The target was the plasmid stabilization system protein ParE from Aminicella lysinilytica, a member of a family of toxins from bacterial toxin–antitoxin systems. The binding site lay mainly on its helices, with an adjoining strand, and mixed hydrophobic side chains with many charged ones.

Target sequence: MGKCSISFASPAKDDIMQIRTYISNVLKNKKAARDTIDIIERAVMSLSEMPERGRKVLDEDIDAQGIRFIIAGNFVIFFRIDAESIIIIRILHNKRNWRELLQGDSKQVKE

Starting design, a 79-residue minibinder: PSLEEVRDFIADADETIDAIEKDPSRPVKQLYGLKILAAMIKHMYDKTSDPALRAELKERAKRADALARKVGRLIPPNN

Structure prediction before any mutation:
Amino acid sequence: MGKCSISFASPAKDDIMQIRTYISNVLKNKKAARDTIDIIERAVMSLSEMPERGRKVLDEDIDAQGIRFIIAGNFVIFFRIDAESIIIIRILHNKRNWRELLQGDSKQVKE
Amino acid sequence: PSLEEVRDFIADADETIDAIEKDPSRPVKQLYGLKILAAMIKHMYDKTSDPALRAELKERAKRADALARKVGRLIPPNN
């Protein structure tokens, strides 16, 4: 099995920026922000090598969309495998209401 | 995003680029990080209207892309 390419949906890019900004500027901790981003980057890199390590989401509508997840520290990385590509959909804190956010994002993409 | 958020993002991008330029000791990880950074810079560019900040973002995207090519040459072809 060859390595899969990785791309980020626009909401996932926004998630990364918000995570960095919150920890760095609101919590006043640039080191923790960098460490958190490093953890997320390593988790994403691991998917390019073995995308099947992602777990299924326990929600029929989200699972039917082929969305899987992995854990990166206090964050959950949601992604989809599309042939030879891995698309990172969202990167959300593990206590957020990801179910509503994932369903809302999929409807917003079609415009 | 606010002008403050864009400036802070650029400063962080500069720290990342500078660190990799000084010590490219982990080229597989660093290449991957630079590809992500370039994508994030271009994403921020698309969301920013200030001409001076757009010029800075464009310059950093070029630096990240060039550094990614340099770092990529440190990786064996079968990697």

On the target, F8, I16, M17, I37, V44 and M45 supplied nonpolar surface, among the basic residues K13, R20, K30, R34 and R42 and the acidic residues D14, D38 and E41. The binder faced this site with helices 1 and 2. All structures and changes in binding described here were computed, and none was checked by experiment. Each mutant carried one edit to the binder and was compared with the working design, the best one up to that point.

## A39W

The edit A39W put tryptophan in place of a helix 2 alanine that only grazed target K13. It was predicted to impair binding severely. The mutant could not be placed reliably on the target, so no new contacts could be assigned. The likely cause was a lack of room for the indole ring.

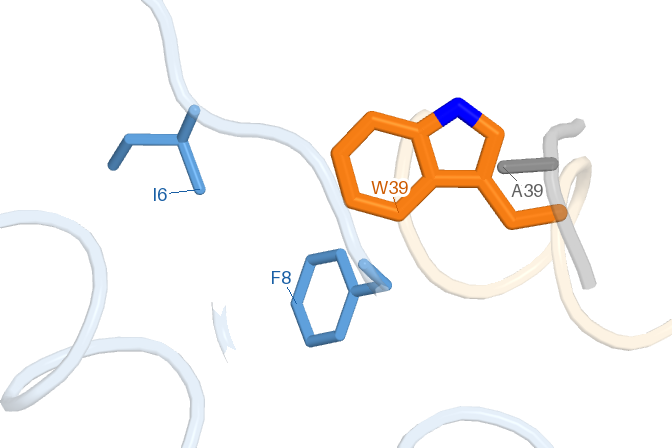
The A39W edit beside target I6 and F8, with the old side chain in gray, the new one in orange and target residues in blue. In every panel, a dashed line is a polar contact in that particular model; only those that persist from model to model count as bonds in the text.

## D8Q

D8, in helix 1, lay at the fringe of target R20, S24 and N25 and was changed to glutamine. The modelled interface deteriorated. Q8 made only glancing contact with target S24, N25 and K30. Even without a salt bridge, the aspartate may have been useful as a negative charge near the basic R20 and K30.

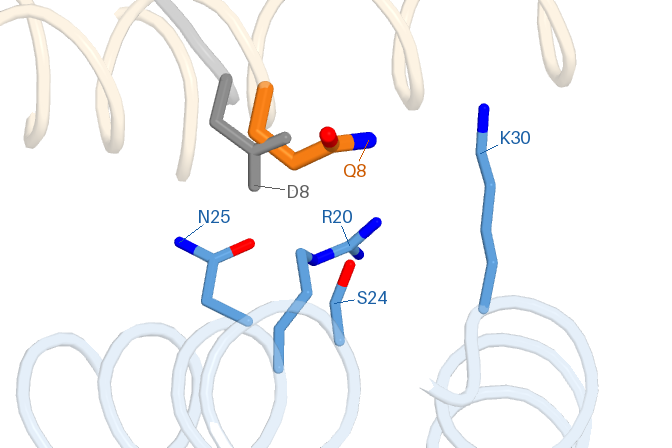
The D8Q edit with target R20, S24, N25 and K30.

## H43D

H43, in helix 2, rested against target S10, K13 and M17 and formed a hydrogen bond with target D14. Its replacement by aspartate was predicted to impair binding greatly, and no dependable binding mode emerged. A carboxylate here would probably be repelled by D14 and would be costly to shield from water against M17.

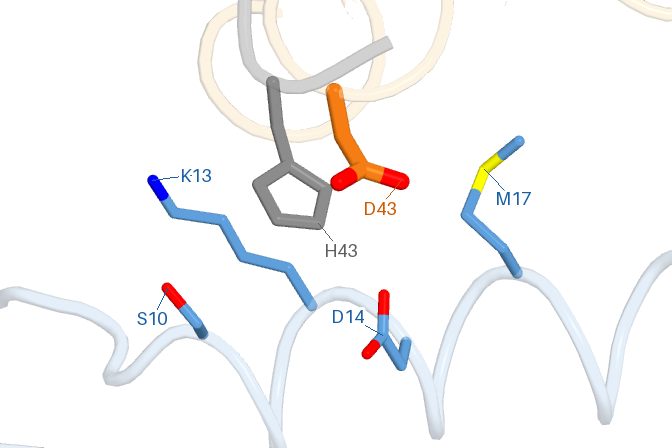
The H43D edit with target S10, K13, D14 and M17.

## M40D

The edit M40D replaced a helix 2 methionine that nestled among target K13, I16 and M17. The modelled interface deteriorated sharply, to the point that the binder's position was uncertain. Aspartate presumably could neither fill the space left by the long, flexible methionine nor tolerate its nonpolar surroundings.

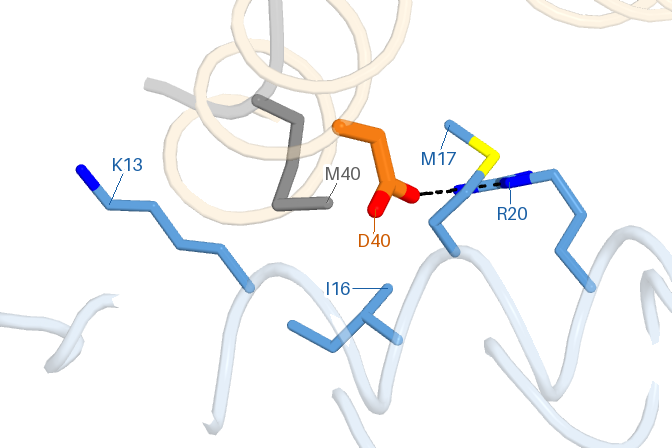
The M40D edit with target K13, I16, M17 and R20.

## F9D

F9, in helix 1, lay against target R20 and was changed to aspartate. A large impairment of binding was predicted, and modelling did not settle on a trustworthy complex. Although aspartate can pair with arginine, the result suggested that the broad nonpolar face of the ring mattered more here than an opposite charge.

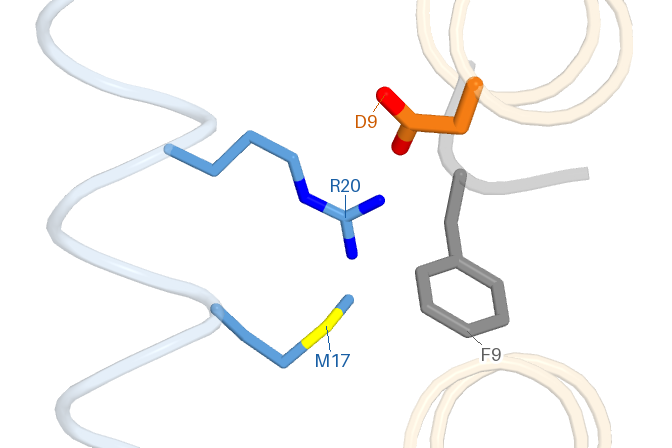
The F9D edit with target M17 and R20.

## K29R

K29, in helix 2, brushed target D38, R42 and M45 and was changed to arginine. The modelled interface improved markedly. R29 formed salt bridges with target D38 and E41 and lay along target R42, despite their like charges. Binder R26 also came close to R42. The longer reach and broad guanidinium group of arginine probably let it engage the acidic pair as lysine had not, outweighing any repulsion. This mutant became the working design, and K29R was carried forward.

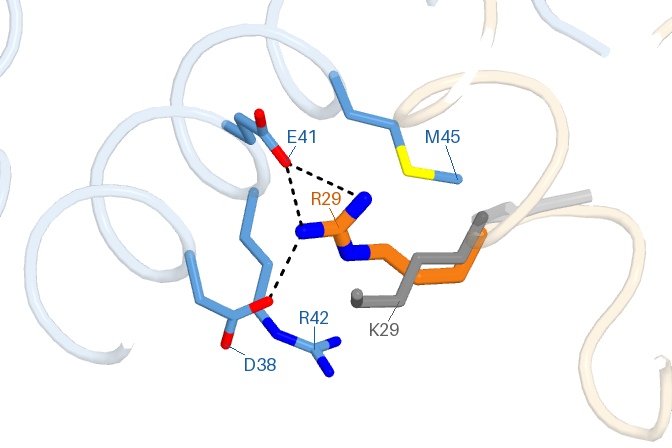
The K29R edit with target D38, E41, R42 and M45.

## E5D

The edit E5D shortened a helix 1 glutamate that had marginal contact with target T21. Predicted binding was essentially unchanged. D5 formed a hydrogen bond with target N25, and binder R26 was no longer near target R42. The position appeared to accept either acidic side chain, and the new hydrogen bond brought no net benefit. The working design kept E5.

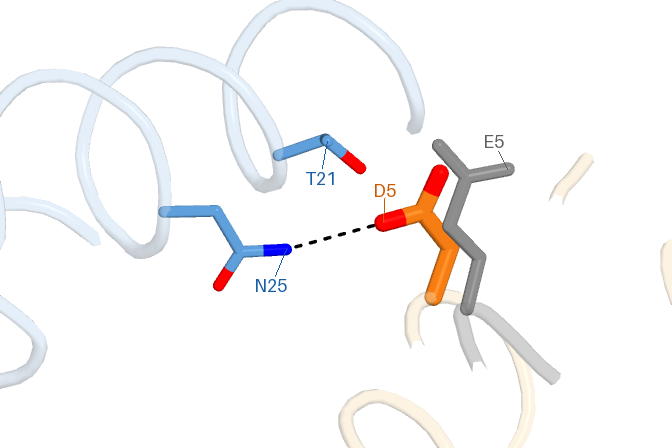
The E5D edit with target T21 and N25.

## F9L

In the edit F9L, leucine replaced the phenylalanine that had leaned on target R20. This was predicted to impair binding. L9 contacted target M17 instead, and binder E4 gained packing and a hydrogen bond with target N25. However, binder D12 lost a salt bridge with target K30, and binder R26 and R29 drew away from target R42. Hydrophobicity alone seemed insufficient, perhaps because a flat aromatic ring lies against arginine better than a branched side chain does.

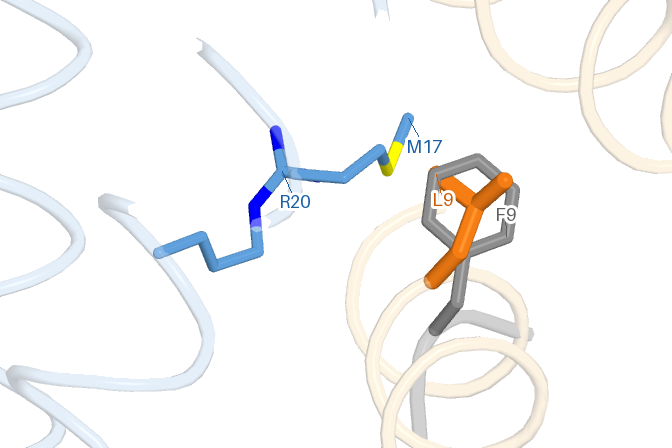
The F9L edit with target M17 and R20.

## R26G

R26, in a binder loop, sat near the like charge of target R42 and was changed to glycine. The modelled interface deteriorated substantially. G26 had no persistent contact with the target, and salt bridges were lost from binder D12 to target K30 and from binder R29 to target E41. The contact of R26 itself did not explain this. Glycine may have loosened the loop and disturbed the placement of the flanking helices.

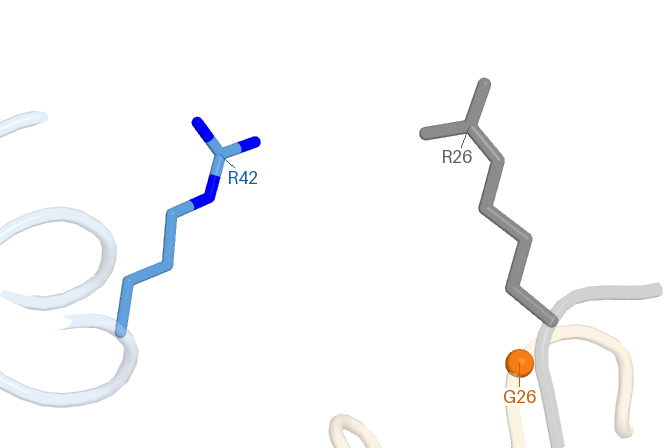
The R26G edit with target R42.

## M44R

The edit M44R introduced arginine at a helix 2 position that had been in contact with target M17. It was predicted to impair binding strongly, and the mutant had no well-defined position on the target. A charged group was probably a poor substitute for the nonpolar contact between the methionines.

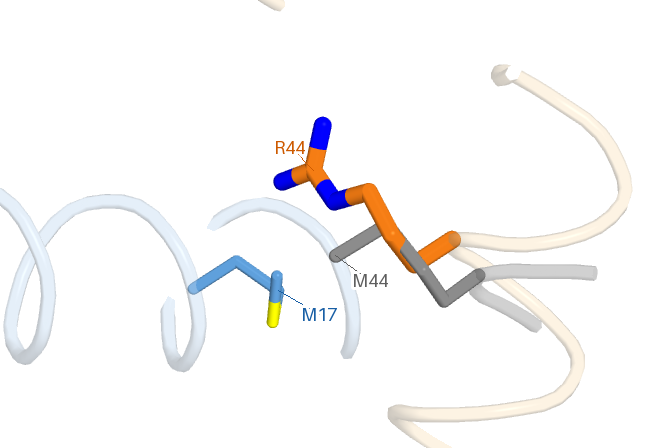
The M44R edit with target M17.

## D8Q with R29

The edit D8Q was made again, now in the working design carrying R29, where D8 only skimmed target N25. The modelled interface deteriorated greatly. Q8 again lay loosely beside target S24, N25 and K30, and binder R26 moved away from target R42. These light contacts did not account for the size of the effect, although both results were consistent with a preference for negative charge here.

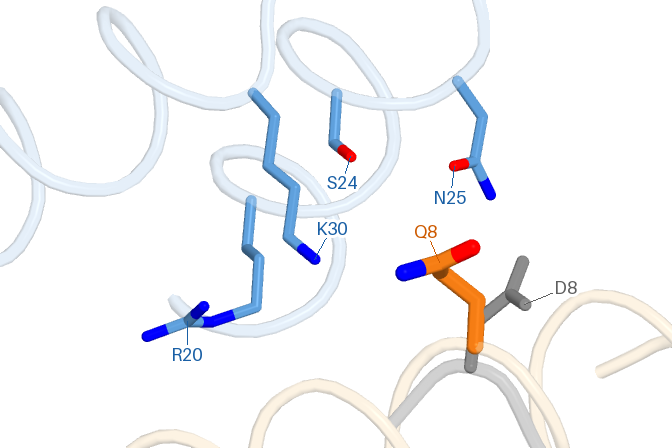
The D8Q edit in the design carrying R29, with target R20, S24, N25 and K30.

## K47E

K47, in helix 2, formed a salt bridge with target D14 and was changed to glutamate. Reversing the charge was predicted to impair binding severely, and no credible complex was obtained. The edit most likely turned an attraction to D14 into a repulsion.

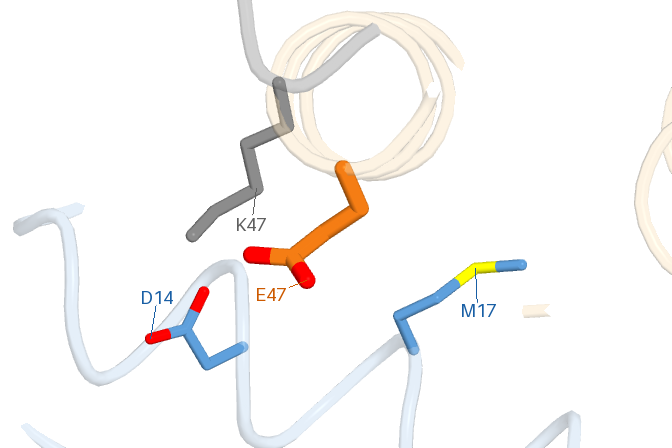
The K47E edit with target D14 and M17.

## A39R

The edit A39R placed arginine where alanine had lightly touched target K13. A steep deterioration of the modelled interface followed, leaving the binding mode unresolved. Because tryptophan had done the same, bulk was the likely shared cause. Arginine may also have been repelled by K13.

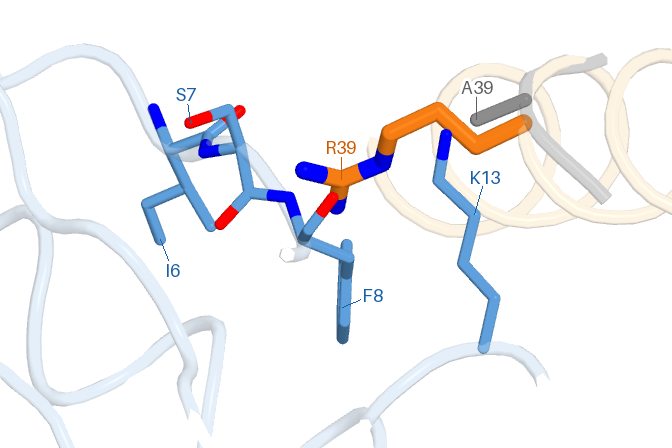
The A39R mutant laid onto the earlier design's pose, with target I6, S7, F8 and K13.

## H43Q

In the working design, H43 contacted target S10 and K13 and kept its hydrogen bond with target D14. Changing it to glutamine was predicted to impair binding greatly, and the mutant could not be positioned with confidence. Since glutamine is neutral, charge could not be the only constraint here. Its flexible, polar side chain may have fitted the space poorly.

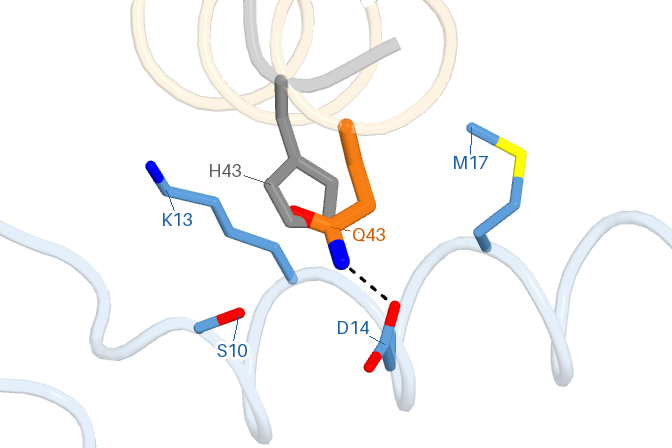
The H43Q edit with target S10, K13, D14 and M17.

## H43N

The edit H43N put a shorter amide in place of the histidine that met target S10, K13 and D14. The modelled interface deteriorated markedly. N43 nevertheless retained the hydrogen bond with D14 and lay against target K13 and M17. Binder V28 gained contact with target M45 and binder A39 with target F8, while binder M40 exchanged target K13 for R20. The contacts did not explain the loss, but they indicated that a hydrogen bond to D14 was not enough.

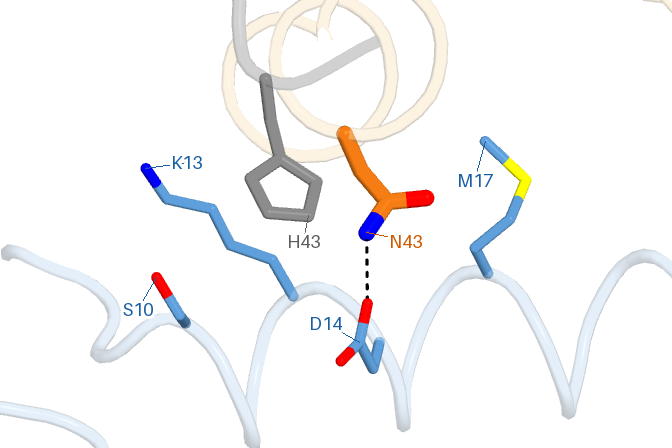
The H43N edit with target S10, K13, D14 and M17.

## H43A

The edit H43A reduced the same histidine to alanine, removing the ring that touched target S10 and K13 and bonded to target D14. It was predicted to improve binding. A43 sat against target K13 and M17. In helix 1, binder D8 gained salt bridges with target R20 and K30, and binder E5 came against target N25. Binder M40 lost contact with target K13, and binder R26 left the vicinity of target R42.

A small, nonpolar residue that favors helices probably let the binder seat better, without the cost of burying a polar group that aspartate, glutamine and asparagine may have paid. H43A was retained in the working design.

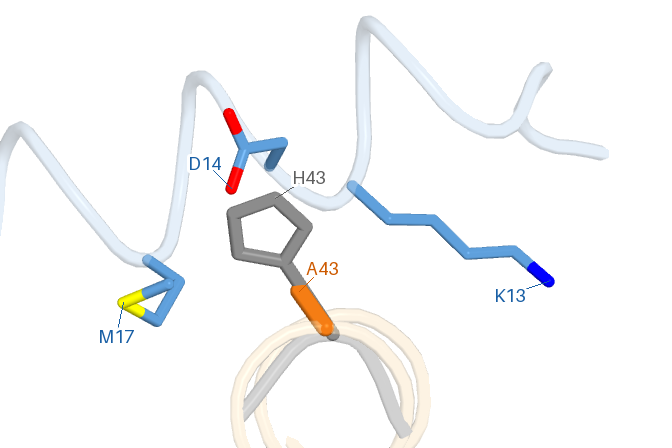
The H43A edit, with the old binder laid onto the new pose beside target K13, D14 and M17.

## Final design

The best design overall carried K29R and H43A. Its interface was modelled with confidence, and its predicted binding was greatly improved over that of the starting design.

Final sequence: PSLEEVRDFIADADETIDAIEKDPSRPVRQLYGLKILAAMIKAMYDKTSDPALRAELKERAKRADALARKVGRLIPPNN

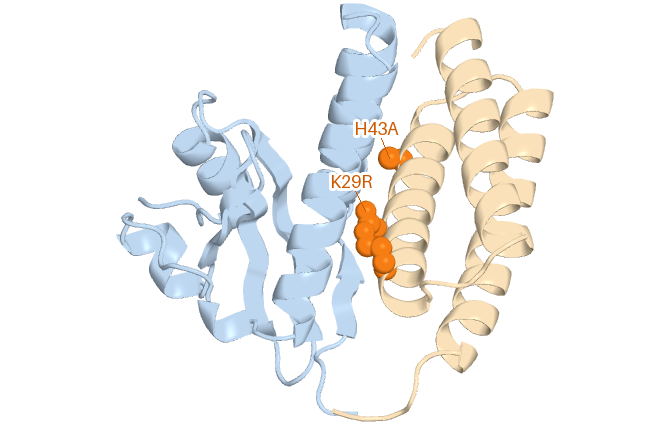
The whole final complex, with the target in pale blue, the binder in pale orange and the side chains that differ from the start as orange spheres.

## Preferences of the target

The predictions favored a largely nonpolar face on binder helix 2. M40 covered target I16, M17, R20 and I37, and M44 met target M17. Binder V28, Y32 and I36 extended this face over target F8, V44 and M45, although they were never edited. Alanine was favored at binder positions 39 and 43, next to target K13. In helix 1, the aromatic F9 was preferred against target R20.

Around this core, the predictions favored complementary charges: arginine at binder position 29 for target D38 and E41, lysine at 47 for target D14, and aspartate at 8 for target R20 and K30. Either acidic residue served at position 5. They argued against bulk at 39, aspartate or amides at 43, a negative charge at 40 or 47, arginine at 44, loss of the ring at 9, and glycine in place of the loop residue R26.